Student: What is the target, and where does the binder sit?

Tutor: It is an archaeal HEPN domain protein, possibly one domain of a longer chain. The binder, a nanobody, sits against a mostly helical patch of mixed hydrophobic and charged residues. All structures and binding changes here are computed predictions, not observations.

Student: The target sequence is: MAEGKIEVLLRVADVNLARAEKRFQADEYDSAVFHASLAVESAANALILELGGVEAKDHRALSGLAAVLRRVKPELLMEGKYVQLIERGREIQREVVYARYPLKVGGKWVTPMEYYTREKTRKIIDDAKFVVGGIKAYFM

The starting nanobody, numbered sequentially rather than by an antibody scheme, is: QVQLQESGGGLVQPGGSLRLSCAASGSISRFYATGWYRQPPGKQREWVATIYSDGETAYADSVKGRFAISRDNAKNTVYLQMNDLKPEDTAVYYCNAVNRYEESWGQGTQVTVSS

The two are predicted to dock like this:
């Protein structure tokens, strides 16, 4: 049977979480962050579609999800877990810009590989797992 | 942890009005959302209204056009203006507030709409 678009987006989210972990174990932290951001984007778009919204692009799916929730399920945004998944997911989506370009930190230019420490990357991946897991729980 | 305290409940005739207040022990402007739930006798608690940090509001269908949520950030207080009250609005009304770190609830205030 053909898999629907929502199911594909949720599977793409899982694949990217697995890739993020694989890159993390290989000490490729900028790549791990990139895959974490793709995971949350795909999961958020799955829920946007489920709620009758339009997919967001350009790393804005968590903001798009918040807007759709305000319109069709505003009571969910009074639950701490949904607020956390929105806020943590938006932080991850901001990280995708920094995974591609040098940053100036404390007056010094650093590469993405220097910026993303093991500890910072672990937190980003754990937040991505929380966001994807929380979104998937809506479908259960 | 911010503490929330509701006030303004009471007994009112059908068609009457009440204004509920929810006073916070700290800044309400730092919450993603602040709002009201109610628990009618013998029923599950249900969402009533929300005001978000940017001032946008949302309402349950059962109260749209009759209830209005507002806030005063300087007083750290959220209000629920309840107009055209009906017997089915009888409930304990709870204020709550949520951000990424915490979710806080008040102890509730009784509203009774009875002829």

How does Glu103Gln, in the binder's CDR3, alter the interaction?

Tutor: The predicted interaction is enhanced, and this design becomes the incumbent. Glu103 hydrogen-bonds to the backbone of target Gly80, whereas Gln103 bonds to that of Met78. Binder Asn96 also gains contact with Met78 as Ala33 loses it. A neutral amide may sit more comfortably near the target's acidic Glu79.

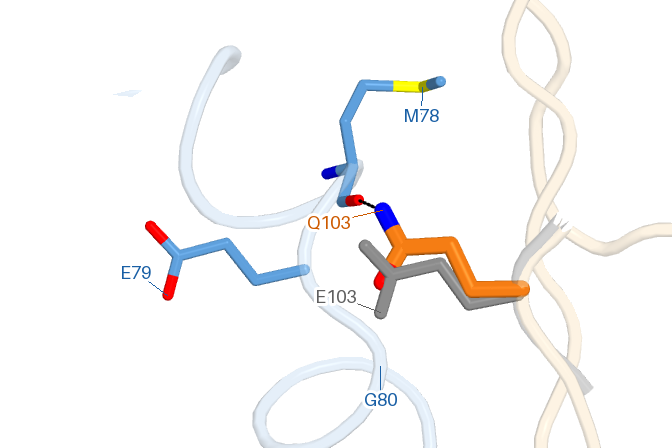
Binder Glu103Gln beside target Met78, Glu79 and Gly80, with the old side chain gray, the new one orange and target residues blue. Throughout, dashed lines are the polar contacts of just the one model drawn; the text goes by what most predictions agree on, which may be fewer bonds.

Student: Does Asn99Phe, also in CDR3, hurt or help?

Tutor: It hurts predicted binding. Asn99 only grazes target Val83, and Phe99 finds no lasting contact. Other contacts form, but binder Val98 loses Val83, and Tyr32 and Arg100 lose target Glu87. Position 99 may matter through the shape of the loop.

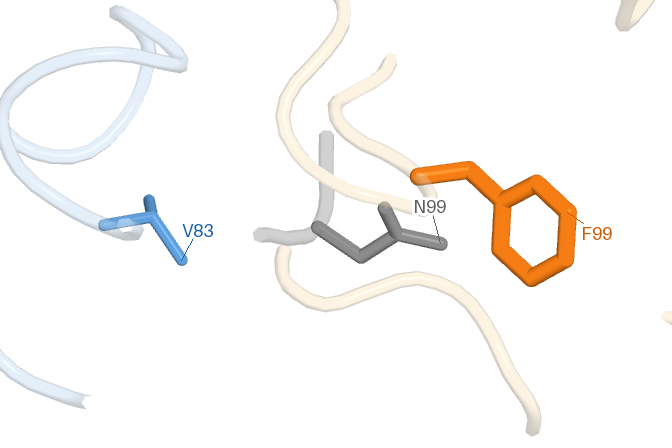
Asn99Phe with target Val83.

Student: Is binding lower or higher after Ala58Lys in CDR2?

Tutor: Much lower, as modelled. Both side chains rest on target Pro74, and binder Tyr52 even gains a hydrogen bond to its backbone, so the contacts don't explain the drop. A long, positive side chain may be unwelcome near target Arg70 and Arg71.

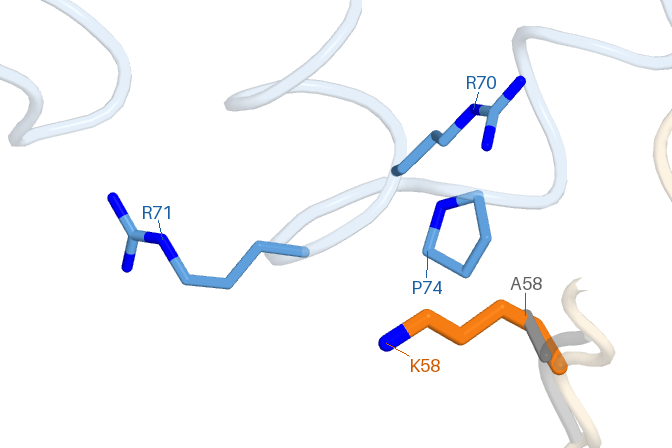
Ala58Lys with target Arg70, Arg71 and Pro74.

Student: Any binding benefit from Asp54Glu in CDR2?

Tutor: None; it is a large predicted liability. Asp54 forms a salt bridge with target Arg70. Glutamate keeps the charge and adds one methylene, yet the complex can no longer be placed reliably. Reach may matter here, though the new contacts are unknown.

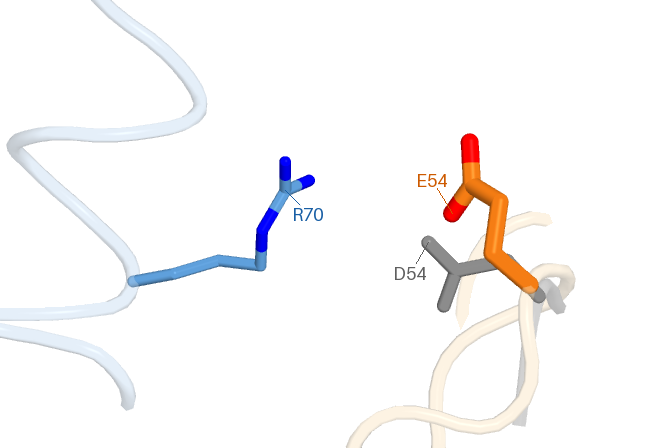
Asp54Glu with target Arg70.

Student: Does Tyr52Phe in CDR2 make the association less stable?

Tutor: No, the computed association becomes more stable, and this is the new incumbent. Either ring lies against target Arg70 and Leu77. With the contacts unchanged, one inference is that the hydroxyl costs more to shield from water than it returns.

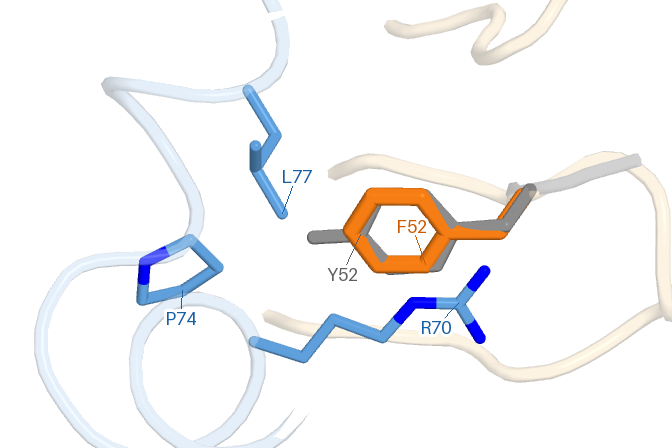
Tyr52Phe with target Arg70, Pro74 and Leu77.

Student: What does Tyr32Gln in CDR1 do to the interaction?

Tutor: It greatly diminishes it in the prediction. Tyr32 spans target Leu77, Val83 and Glu87, while Gln32 lets go of Leu77. Binder Arg100 also loses target Gln84, although Gln103 gains a bond to the Gly80 backbone. A slim polar chain probably covers this hydrophobic patch less well than a ring.

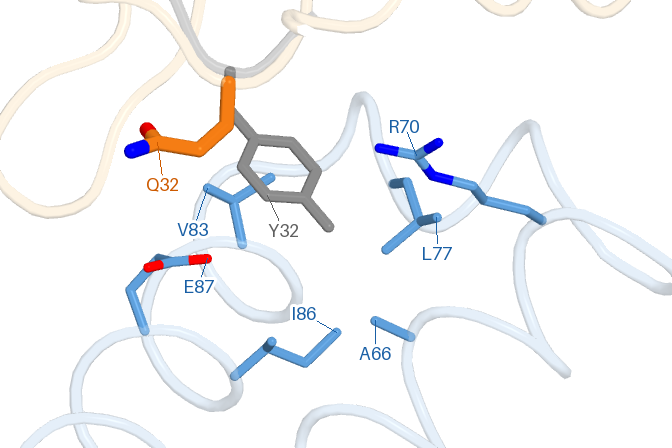
Tyr32Gln with target residues including Leu77, Val83 and Glu87.

Student: Does Ala33Val, next door, help or hurt?

Tutor: It is predicted to hurt badly. Ala33 just brushes target Leu77 and Met78. Val33 presses on Val83, and the binder shifts. Its Tyr32 trades Leu77 for Gln84 and Glu91, its Trp47 trades Glu75 for Met78, and its Ala58 leaves Pro74. The original fit seems to lack room for a branched side chain.

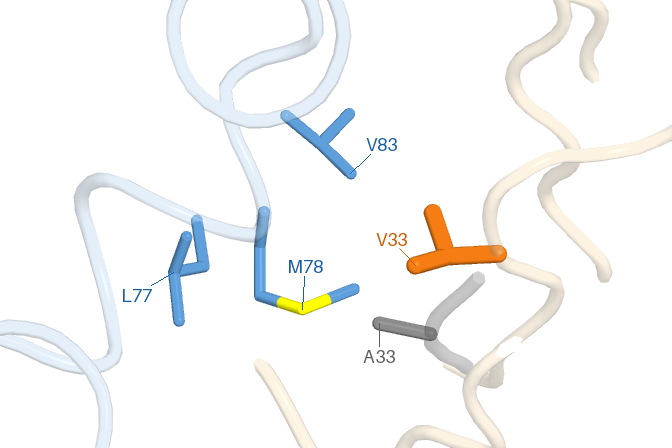
Ala33Val with target Leu77, Met78 and Val83.

Student: Is binding higher or lower with Asn99Asp?

Tutor: Far lower, by the prediction. Aspartate skims target Val83 just as asparagine does, but binder Arg100 loses its contact with target Gln84. Even a replacement of similar size appears to disturb the neighbouring residue.

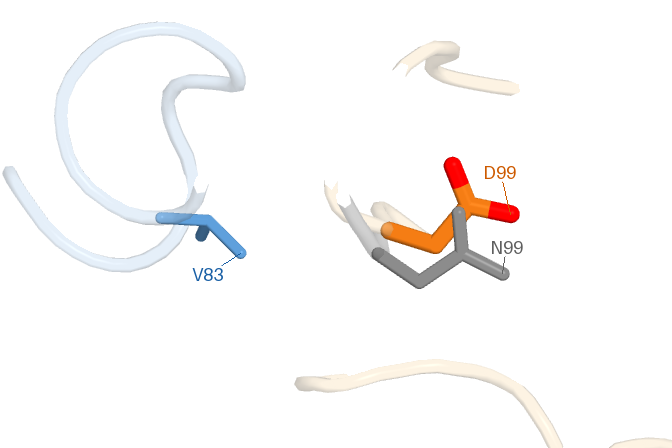
Asn99Asp with target Val83.

Student: Is there any benefit from Asn99Gly?

Tutor: No, the model shows a heavy penalty. The faint contact with target Val83 remains, while binder Arg100 draws away from target Gln84, Arg88 and Lys123. Leaving those like charges evidently doesn't compensate, and glycine may leave the loop poorly supported.

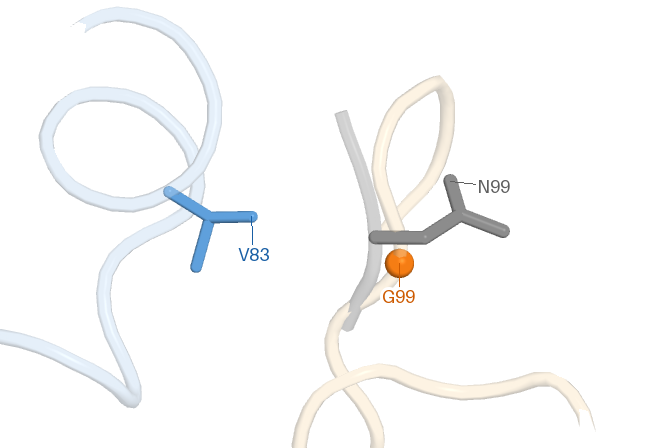
Asn99Gly with target Val83.

Student: Does Arg100Tyr in CDR3 destabilize the association?

Tutor: Yes, it is predicted to be less stable. Arg100 lies against target Gln84 and Glu87 and forms a salt bridge with Glu91, despite nearby Arg88 and Lys123. Tyr100 keeps that packing, adds Arg88, and hydrogen-bonds to Arg88 and, through its own backbone, Gln84. The lost salt bridge apparently outweighs these gains.

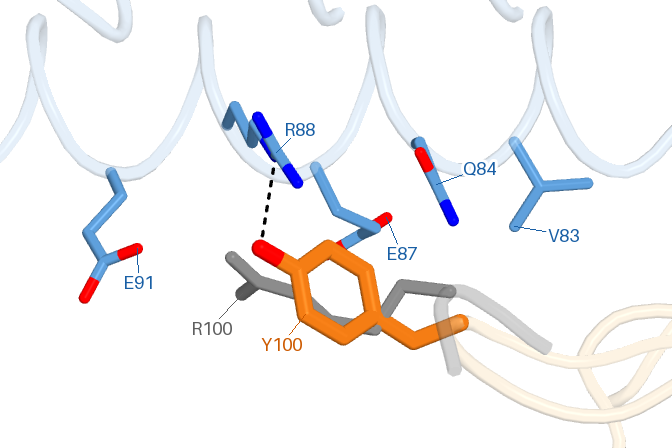
Arg100Tyr with target residues including Gln84, Glu87, Arg88 and Glu91.

Student: How does Glu56Asp in CDR2 affect the interaction?

Tutor: It leaves the predicted interaction about the same, so the incumbent keeps Glu56. Both acids form a salt bridge with target Arg70, suggesting that length matters less here than at binder position 54.

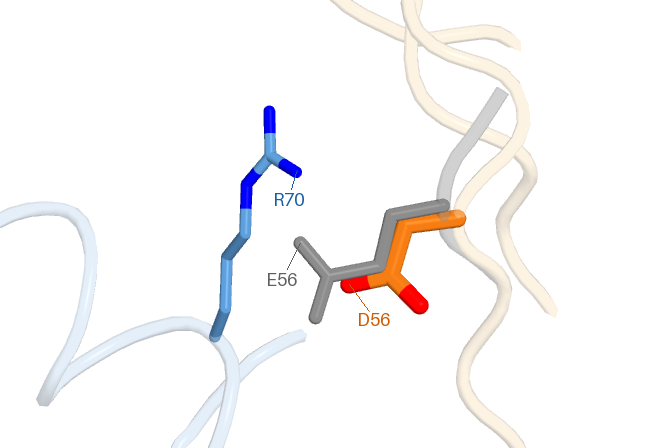
Glu56Asp with target Arg70.

Student: Does Thr34Ile in CDR1 hurt or help?

Tutor: It helps predicted binding, and the design becomes the incumbent. Both residues make only glancing contact with target Met78, so the interface offers no clear explanation. Isoleucine might pack better within the nanobody and steady the loop.

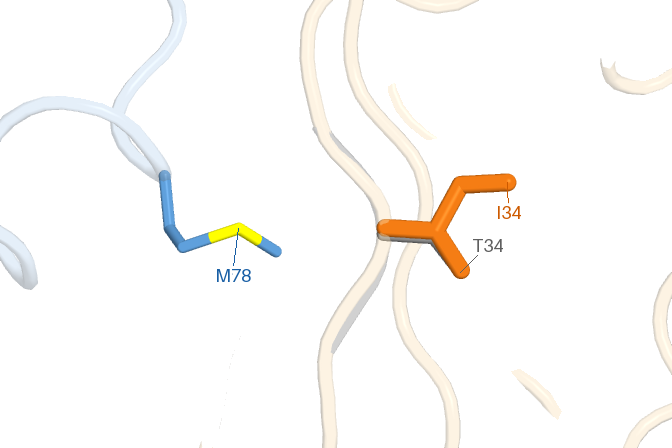
Thr34Ile with target Met78.

Student: With Ile34 in place, is binding lower or higher after Glu56Asp?

Tutor: Neither; the prediction is essentially the same. The shorter acid again keeps the salt bridge to target Arg70, and the incumbent stays.

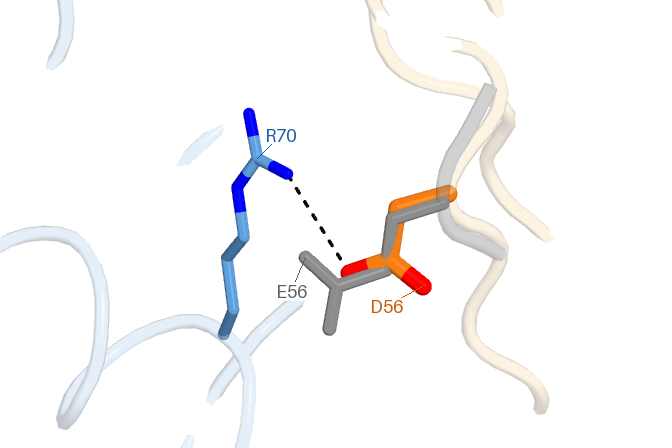
Glu56Asp in the Ile34 background, with target Arg70.

Student: Does binding gain anything from Asn99Tyr?

Tutor: No, it is expected to suffer severely. Tyr99 gives up the light touch on target Val83 and holds nothing steadily. Binder Tyr101 moves onto target Gln84 and Glu87, while Arg100 loses both and Tyr32 loses Glu87. Binder Ala33 regains Met78. Every replacement tried at 99 alters Arg100's contacts, suggesting that asparagine helps position it.

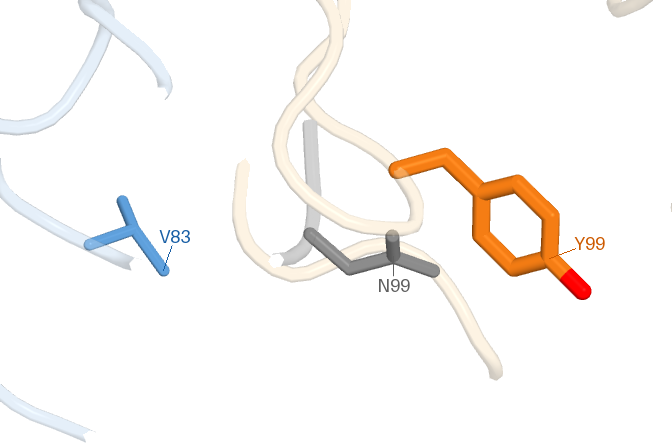
Asn99Tyr with target Val83.

Student: Does Gln103Phe make the association less stable?

Tutor: Yes, far less stable in the model. The ring cannot reproduce glutamine's hydrogen bond to the target's Met78 backbone, and it hardly meets Met78 or Gly80. Binder Tyr32 loses Glu87, and Arg100 swaps its packing on Gln84 for a backbone hydrogen bond. This spot seems to need a polar partner.

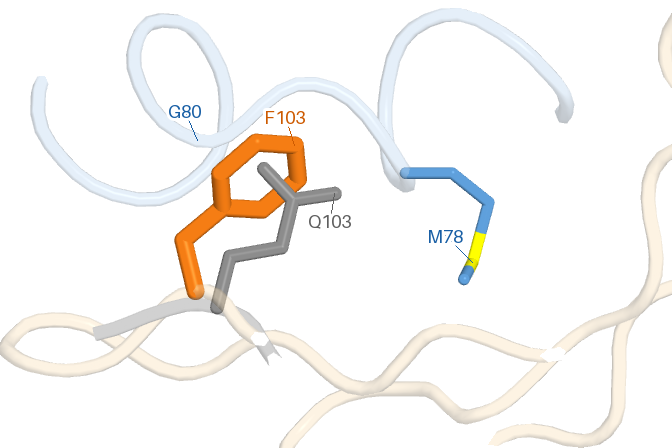
Gln103Phe with target Met78 and Gly80.

Student: Which design is best overall?

Tutor: The one carrying Thr34Ile/Tyr52Phe/Glu103Gln. It is predicted to bind far better than the start, with a confidently modelled interface. Its sequence is: QVQLQESGGGLVQPGGSLRLSCAASGSISRFYAIGWYRQPPGKQREWVATIFSDGETAYADSVKGRFAISRDNAKNTVYLQMNDLKPEDTAVYYCNAVNRYEQSWGQGTQVTVSS

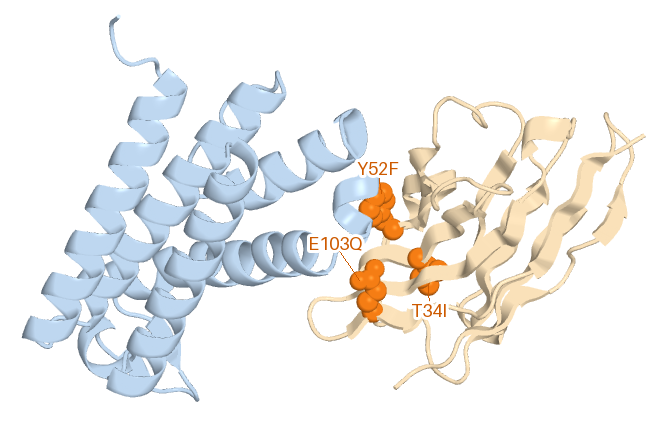
The whole final complex, with the target pale blue, the binder pale orange and side chains that differ from the start as orange spheres.

Student: So what does this target want from a binder?

Tutor: The predictions favor covering its hydrophobic Leu77, Met78 and Val83, with aromatic rings at binder positions 32 and 52, and phenylalanine over tyrosine at 52. Binder Tyr37, Thr50, Asn96 and Val98 surround Met78, and Trp47 lies on Pro74 and Glu75, though these go untested.

Around that patch, they favor specific polar partners: Asp54 and either acid at 56 for target Arg70, Arg100 for target Glu91, and Gln103 for the Met78 backbone. Ile34 and Asn99 are preferred despite little direct contact, and alanine is preferred at 33 and 58.

They argue against branching at 33, lysine at 58, a longer acid at 54, glutamine at 32, replacing Asn99, and trading the polar links at 100 or 103 for aromatic bulk.